# Mutating a minibinder against an Actinomycetes cupin

The target was a cupin domain-containing protein from Actinomycetes.

Target sequence: MTSEHELGDETAQEALEGVVGLVDVGEGLLRDARNQPARRAARTIMASTVMRSTLIALLDGAEMNEHASPPAATLQVVTGHVQLVVGGEQHDLRAGELVRIPPQRHGVRALADAVVLLTVALH

Starting binder: QTLLEQILDIAKELSPWEVNYDKKKGVYYFEGYVNLEDDDGELKRYYVRVVFDNEDFSKPKYIFIKEEQ

Predicted complex (target, then binder):
């Protein structure tokens, strides 16, 4: 719906707010990551008082180091290939796969240019 | 709670995975879309950008807020 000059399209059904094309946004973030020292770029796509979802692009070889773990979190691979490192053990994740992030110290390493979706529960 | 206070609450709980580093300006920044309550108590979607001088995210240097249309 683009008409603003008219009396307005009456009952036009509102589009669902916040729909995100994860692949398209991720490709943009991969381009942004080239200009970042850590060779990664992040954009939060949704945040509320109870949860937050962040799309993260990692160039081949880029890493994300552990920080304070939230009460619960998942990591989903949208494109590419990463390793989740927990307690010295490596777990491969590929596009279409999802894992719960453990409460222990962990890290993520990209084995190819990758886009991941991090979703955290905040309490 | 004001929009600013809500954004400060979000910022202080950010992890480094959710924050970028701008090498040219030497700052860290969070950017994205968040749902916040406006002055009337209505939940609305905002684009925000929060800038930090270091990785102490409880102390933003600069906050930009724009209501998504």
């Amino acid at each position: 719906m683009t008409s603003e000059h008219e009396l307005g399209d009456e009952t036009a059904q509102e589009a669902l707010e916040g729909v995100v094309g994860l692949v398209d946004v991720g490709e943009g973030l991969l381009r942004d990551a080239r200009n970042q020292p850590a060779r990664r770029a992040a954009r939060t796509i949704m945040a509320s008082t109870v949860m937050r979802s962040t799309l993260i692009a990692l160039l081949d070889g880029a890493e994300m180091n552990e920080h304070a773990s939230p009460p619960a979190a998942t990591l989903q691979v949208v494109t590419g290939h990463v390793q989740l490192v927990v307690g010295g053990e490596q777990h491969d994740l590929r596009a279409g796969e999802l894992v719960r992030i453990p409460p222990q110290r962990h890290g993520v390493r990209a084995l190819a240019d990758a886009v991941v979706l991090l979703t955290v529960a905040l309490h | 709670q004001t929009l600013l206070e809500q954004i400060l609450d979000i910022a202080k709980e950010l992890s480094p995975w959710e924050v970028n580093y701008d090498k040219k300006k030497g700052v860290y920044y969070f950017e994205g879309y968040v749902n916040l309550e406006d002055d009337d108590g209505e939940l609305k979607r905002y684009y925000v950008r929060v800038v930090f001088d270091n990785e102490d995210f409880s102390k933003p240097k600069y906050i930009f807020i724009k209501e998504e249309q």

Every structure here was modeled, and every verdict on binding is a prediction from the modeled interface, not a measurement.

## 1. S15Q

In silico, the S15Q mutant's affinity was about level with that of the starting binder, which remained the working design. Binder Ser15, in a loop, had no stable partner, and glutamine only grazed target His67. Nearby, binder Pro16 and Trp17 lost hydrogen bonds, while binder Arg45 settled against target Glu17.

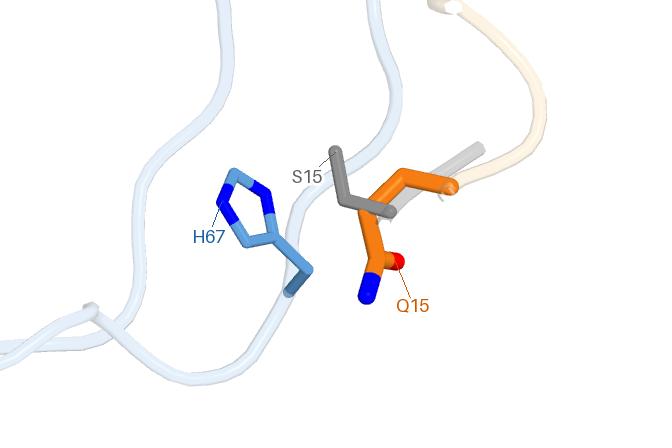
S15Q beside target His67, with the old side chain in gray, the new one in orange and the target in blue. These views use one predicted model apiece and draw its polar contacts as dashes; the text follows the consensus of the predictions, so the two can differ.

## 2. N35Q/E68L

Computationally, the binder carrying N35Q/E68L bound more favorably, and it became the working design. On the binder's second strand, Gln35 kept asparagine's main-chain hydrogen bond to target Ala47, while loop position 68 had no lasting contact either way. Binder Tyr33 gained packing against target Ile45, which may have helped, but neither mutation can be credited alone.

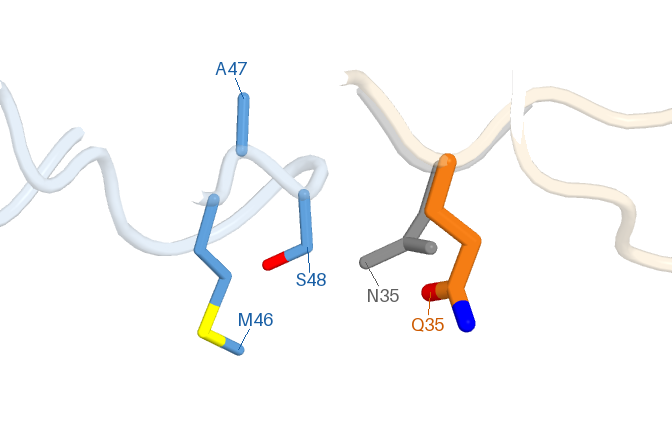
N35Q with target Met46, Ala47 and Ser48.

## 3. I10R/E13A

Following I10R/E13A, the target was predicted to be bound far worse than by the working design. In the binder's first helix, Ile10 had brushed target Arg52 and Glu13 had made a backbone hydrogen bond to it. The mutant could not be placed reliably, so its contacts are unknown. Adding a positive charge and removing a negative one beside an arginine was plausibly unfavorable.

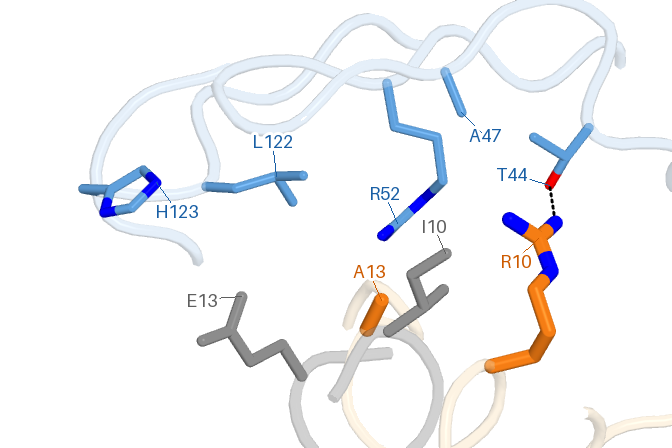
I10R/E13A with target Thr44, Ala47 and Arg52.

## 4. R45L

After R45L, the computed affinity was lower. Arg45, on the binder's third strand, had just reached target Glu17, whereas leucine held on to nothing. So faint a contact explains little, although opposite charges can attract without close packing.

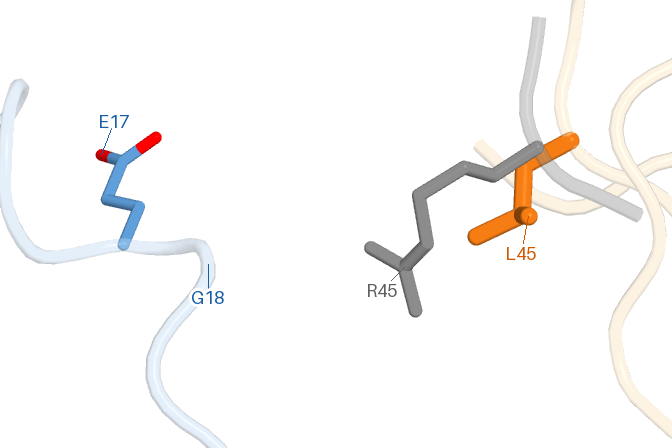
R45L with target Glu17 and Gly18.

## 5. G32V/Q35F

For G32V/Q35F, the modeled association was roughly on par with the working design's, and neither mutation was kept. On the binder's second strand, Val32 rested against target Thr44, which glycine had only skimmed, and Phe35 met target Met46 while retaining the backbone bond to Ala47. The binder shifted, bringing its Ile10 onto target Ala47, Ser48 and Thr49 but taking its Trp17 off target Asn65. Gains and losses may have canceled.

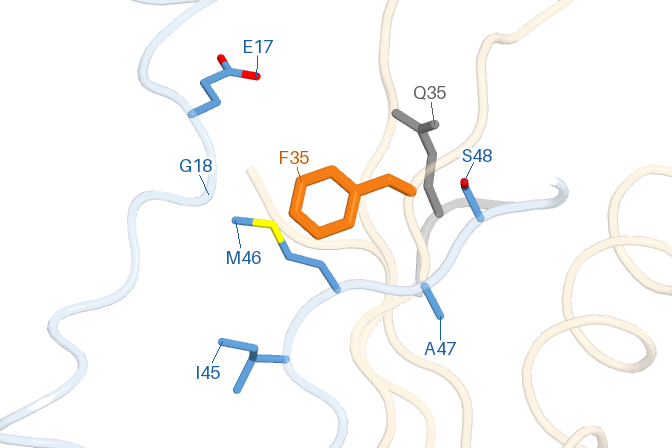
Q35F with target Ile45, Met46, Ala47 and Ser48.

## 6. E18D/F30Y/E31Y

In silico, the E18D/F30Y/E31Y mutant's affinity declined. Binder Asp18 preserved the loop's salt bridge to target Arg52 and exchanged packing on target Thr54 for a hydrogen bond. On the binder's second strand, Tyr30 added a hydrogen bond to target Thr44, while Tyr31 lay against target Arg43 without glutamate's salt bridge. That lost ion pair is a reasonable suspect, though the three mutations were not separated.

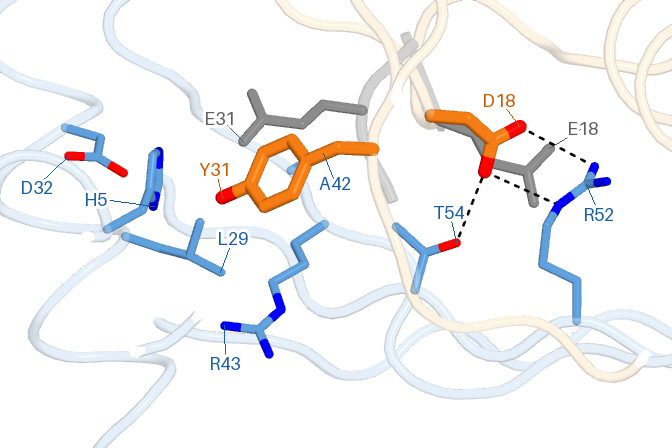
E18D and E31Y with target Arg43, Arg52 and Thr54.

## 7. W17R

Computationally, W17R bound comparably to the working design, which kept its tryptophan. This binder loop residue had nestled among target Met64, Asn65, His106, Val108 and Leu118. In a shifted pose, arginine still lay against Met64 and Leu118, and formed a salt bridge with target Glu66 and a hydrogen bond to His106. Its long chain and polar tip apparently compensated for the missing ring.

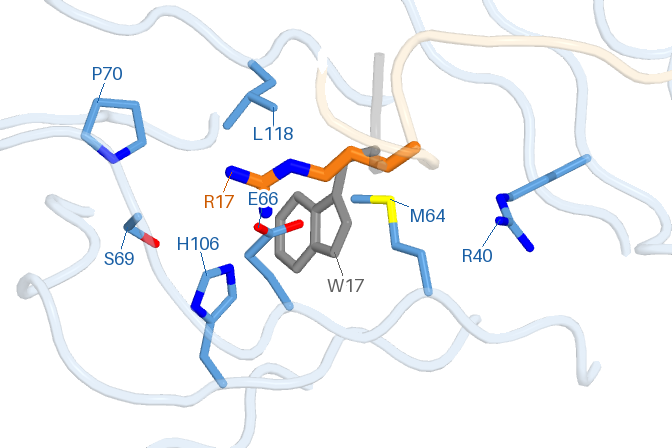
W17R with target Met64, Glu66, His106 and Leu118.

## 8. Y29H/E31M

Following Y29H/E31M, the target was predicted to be bound less well. On the binder's second strand, His29 lost tyrosine's hydrogen bond to target Gln36. Binder Met31 maintained the backbone pairing with target Thr44 but could not form the salt bridge to Arg43. Either loss could have contributed.

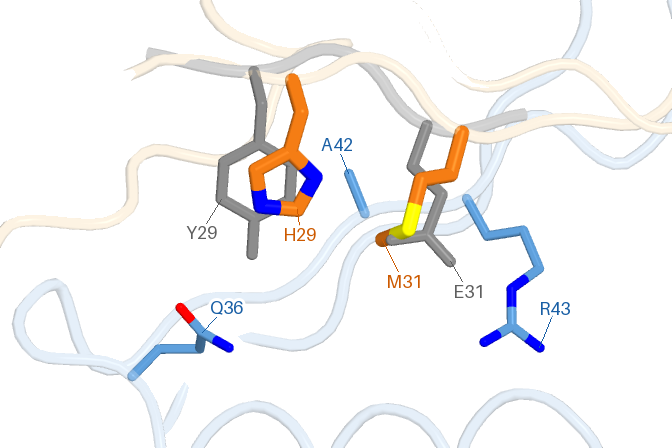
Y29H/E31M with target Gln36, Ala42 and Arg43.

## 9. K23S/Q35E

After K23S/Q35E, the expected affinity was about the same, and the working design stood. Binder Ser23 leaned on target Pro37 as lysine had, and binder Glu35 kept the main-chain bond to target Ala47. Neither contact seemed to need a particular side chain, and losses around binder residues 16 to 18 carried no evident net cost.

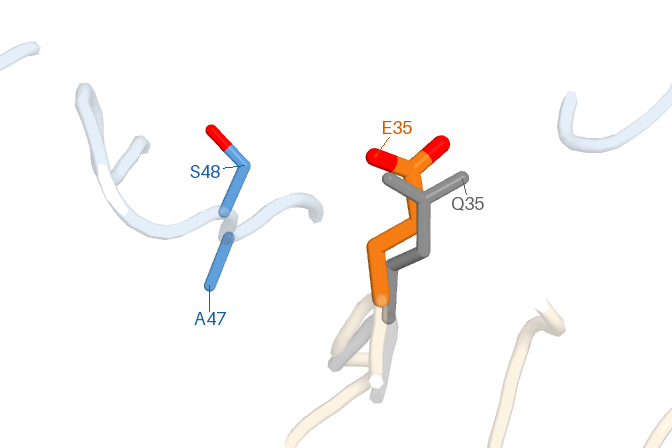
Q35E with target Ala47 and Ser48.

## 10. V34D

For V34D, association was strongly disfavored in the model. Val34, on the binder's second strand, had sat against target Ala47. Aspartate made only glancing contact with Ala47 and Met46, and neighboring binder Tyr33 came off target Ile45. A carboxylate probably paid heavily for shedding water at this nonpolar spot.

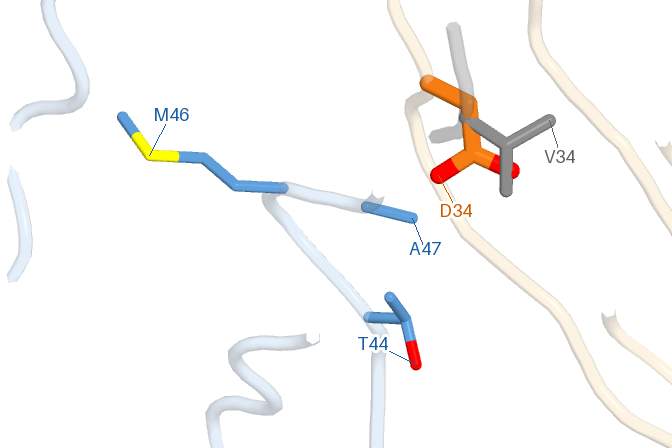
V34D with target Thr44, Met46 and Ala47.

## 11. E31K

In silico, the E31K mutant's affinity fell below the working design's. Binder Lys31 kept the backbone bond to target Thr44 and found a salt bridge with target Asp32, but put a positive charge beside target Arg43, glutamate's former partner. This single mutation suggested that the original ion pair was worth more than its replacement.

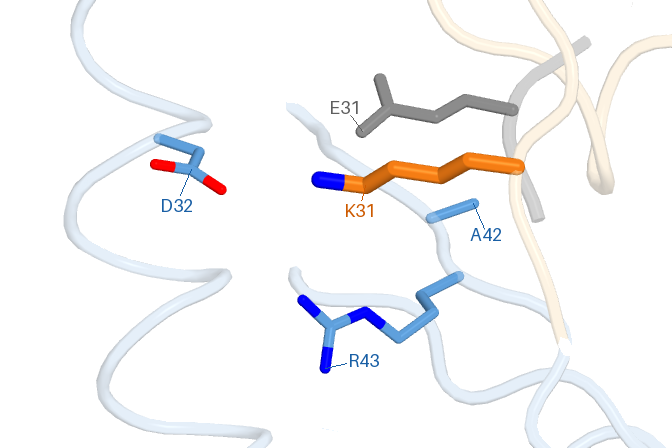
E31K with target Asp32, Ala42 and Arg43.

## 12. E31K/Y33L

Computationally, the binder carrying E31K/Y33L bound less favorably than the working design. This time binder Lys31 made no salt bridge. Binder Leu33 traded tyrosine's packing on target Arg43 and Ile45 for contact with target Ala15 and an added backbone bond to Ala47. That evidently did not make up for the charge reversal.

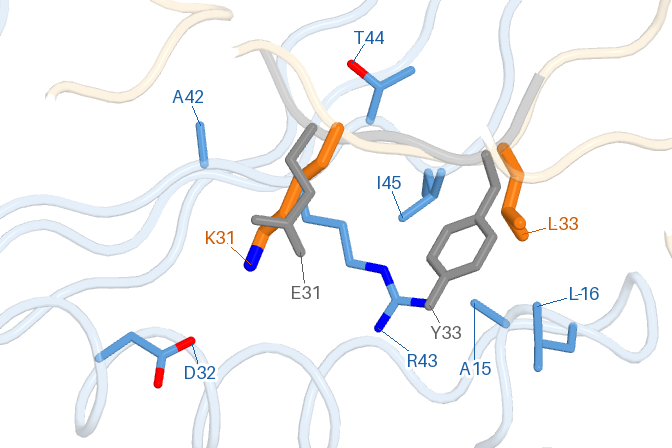
E31K/Y33L with target Ala15, Arg43, Thr44 and Ile45.

## 13. Y29W

Following Y29W, the target was predicted to be bound better, and the mutation joined N35Q/E68L in the working design. Binder Tyr29 had hydrogen-bonded to target Gln36, whereas tryptophan packed against it. On the binder's first strand, Tyr21 gained contact with target Ala38 and Arg40, and Asp22 replaced binder Lys23 against target Pro37. The broader ring may have seated this edge of the binder more snugly.

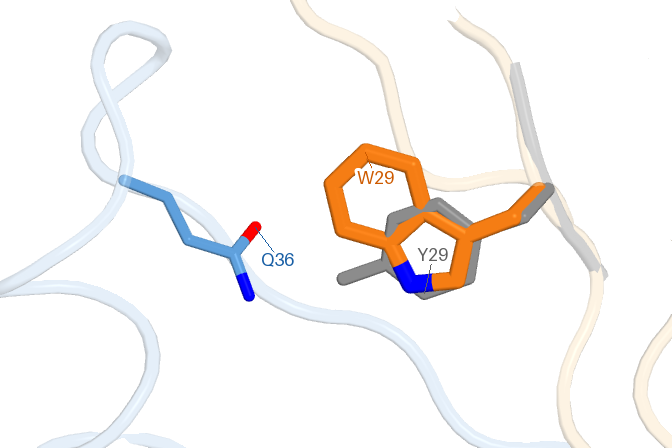
Y29W with target Gln36.

## 14. W17E

After W17E, the computed affinity was much lower. Binder Trp17 had been packed among target Met64, His67, His106, Val108 and Leu118, with hydrogen bonds to Arg40, Asn65 and His67. Glutamate retained only Met64. Since arginine had been tolerated, charge as such was unlikely to be the problem. More likely, a shorter, acidic side chain could neither cover the nonpolar surface nor pair with target Glu66.

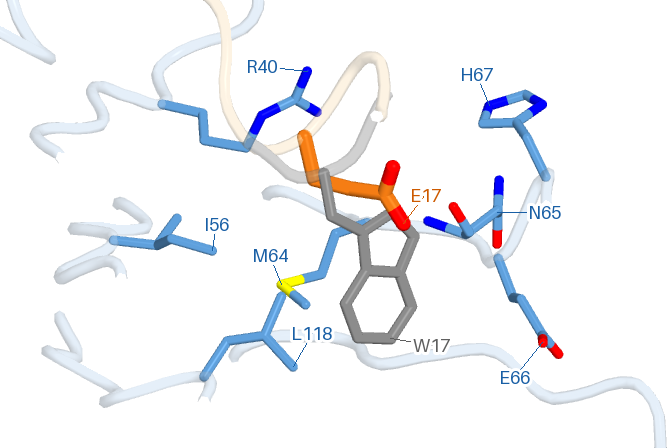
W17E with target Met64, Asn65, Glu66, His67 and Leu118.

## 15. I10F/S15Q/W29Y

For I10F/S15Q/W29Y, the modeled association was disfavored relative to the working design. Binder Phe10 reached target Ala47 and Arg52, and binder Gln15 met target Glu66. However, binder Tyr29 now scarcely touched target Gln36, and binder Glu13 and Leu14 let go of Arg52. Undoing Y29W was a plausible cause, though the other mutations may have shared in it.

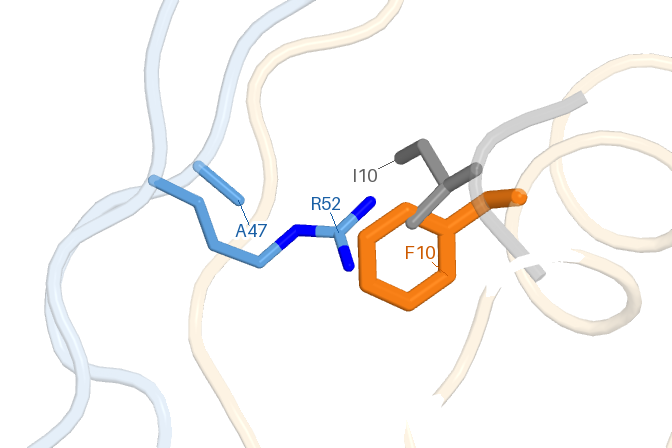
I10F with target Ala47 and Arg52.

## 16. L8K/I10F/E13T

In silico, the L8K/I10F/E13T mutant's affinity improved, and all three helix mutations entered the working design. Binder Phe10 lay against target Ala47 and Arg52, where isoleucine had merely brushed the arginine. Binder Thr13 kept the backbone bond to Arg52 and added a side-chain hydrogen bond, while position 8 stayed out of contact. Elsewhere, binder Trp17 gained a hydrogen bond to target Glu66, and binder Tyr33 reached target Leu16. A closer fit around Arg52 may explain the gain, but the credit belongs to the set.

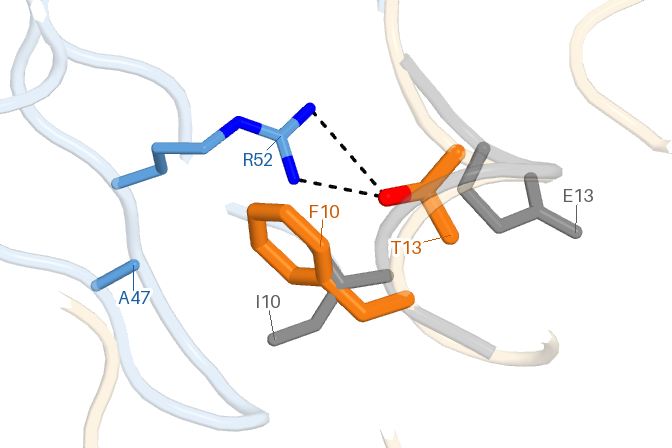
I10F and E13T with target Ala47 and Arg52.

## 17. L14F/V34I

Computationally, L14F/V34I bound less favorably than the working design. Both larger binder side chains kept their partners, Phe14 on target Arg52 and Ile34 on target Ala47, but binder Tyr33 and Arg45 lost their hold on target Leu16. The extra bulk may have disturbed the fit, although the contacts do not show which mutation was responsible.

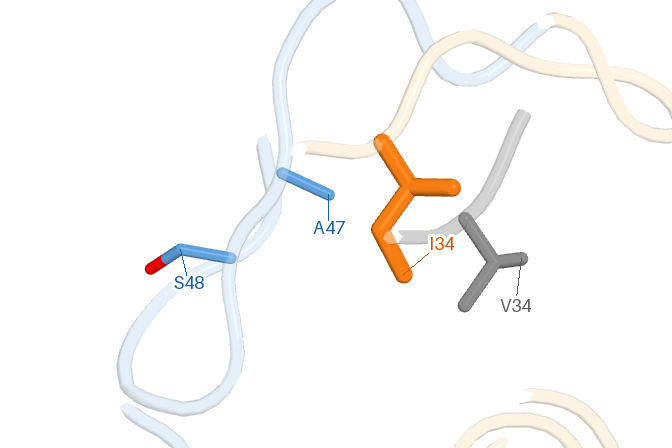
V34I with target Ala47 and Ser48.

## 18. W17H/G32Y/V34M

Following W17H/G32Y/V34M, the target was predicted to be bound far more weakly. The binder took a different pose, with its His17 retaining only target Asn65 from tryptophan's pocket. Binder position 32 moved from near target Arg43 and Thr44 to Arg40 and Met64, and position 34 from target Ala47 to Ala42. Shrinking the loop anchor while enlarging two strand residues probably undid the original arrangement.

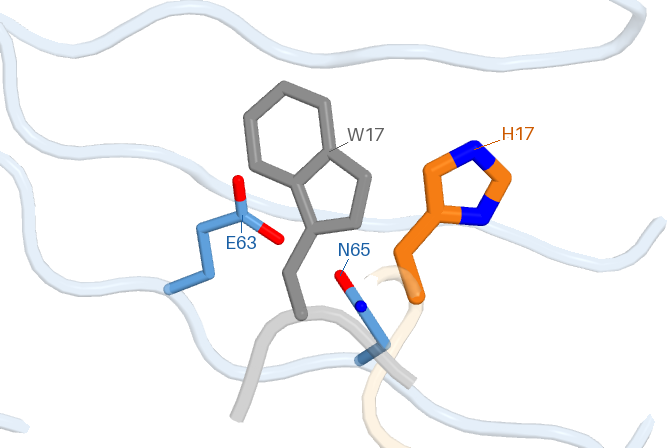
W17H with target Glu63 and Asn65, the old binder superimposed on the new pose.

## The final design

The best design was mutant 16, carrying L8K/I10F/E13T/Y29W/N35Q/E68L. It was predicted to bind far better than the starting binder, with a confidently modeled interface.

Final sequence: QTLLEQIKDFAKTLSPWEVNYDKKKGVYWFEGYVQLEDDDGELKRYYVRVVFDNEDFSKPKYIFIKELQ

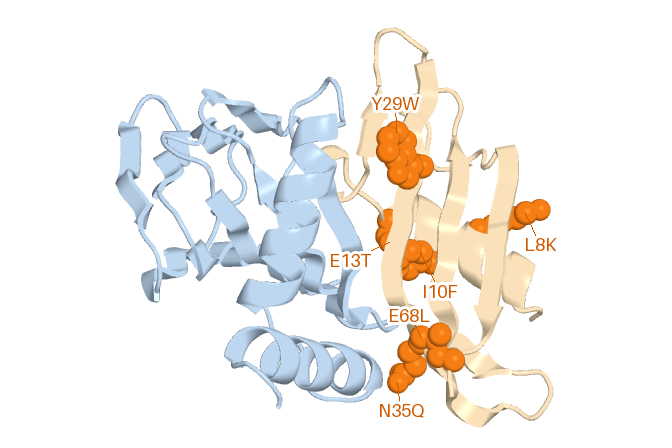
The whole final complex, with the target in pale blue, the binder in pale orange and the side chains that differ from the start as orange spheres.

## What this target wants from a binder

The predictions favored a binder strand whose positions 31, 33 and 35 paired through the backbone with target Thr44 and Ala47. Along that strand, they preferred tryptophan at 29 against target Gln36, glutamate at 31 opposite target Arg43, and a compact, nonpolar valine at 34 on target Ala47. Binder position 35 accepted varied side chains.

In the binder's loop, position 17 did best with a side chain large enough to reach both target Met64 and Leu118, either tryptophan or, about equally, arginine. Target Arg52 was best surrounded by binder Phe10, Thr13, Leu14 and Glu18, which together supplied packing, hydrogen bonds and a salt bridge. At binder position 45, near target Glu17, arginine was preferred to leucine.

The predictions argued most clearly against an acidic residue at binder position 17 or 34 and against lysine at 31. They also disfavored I10R/E13A and both combinations that enlarged Val34, although no single mutation was isolated in those cases.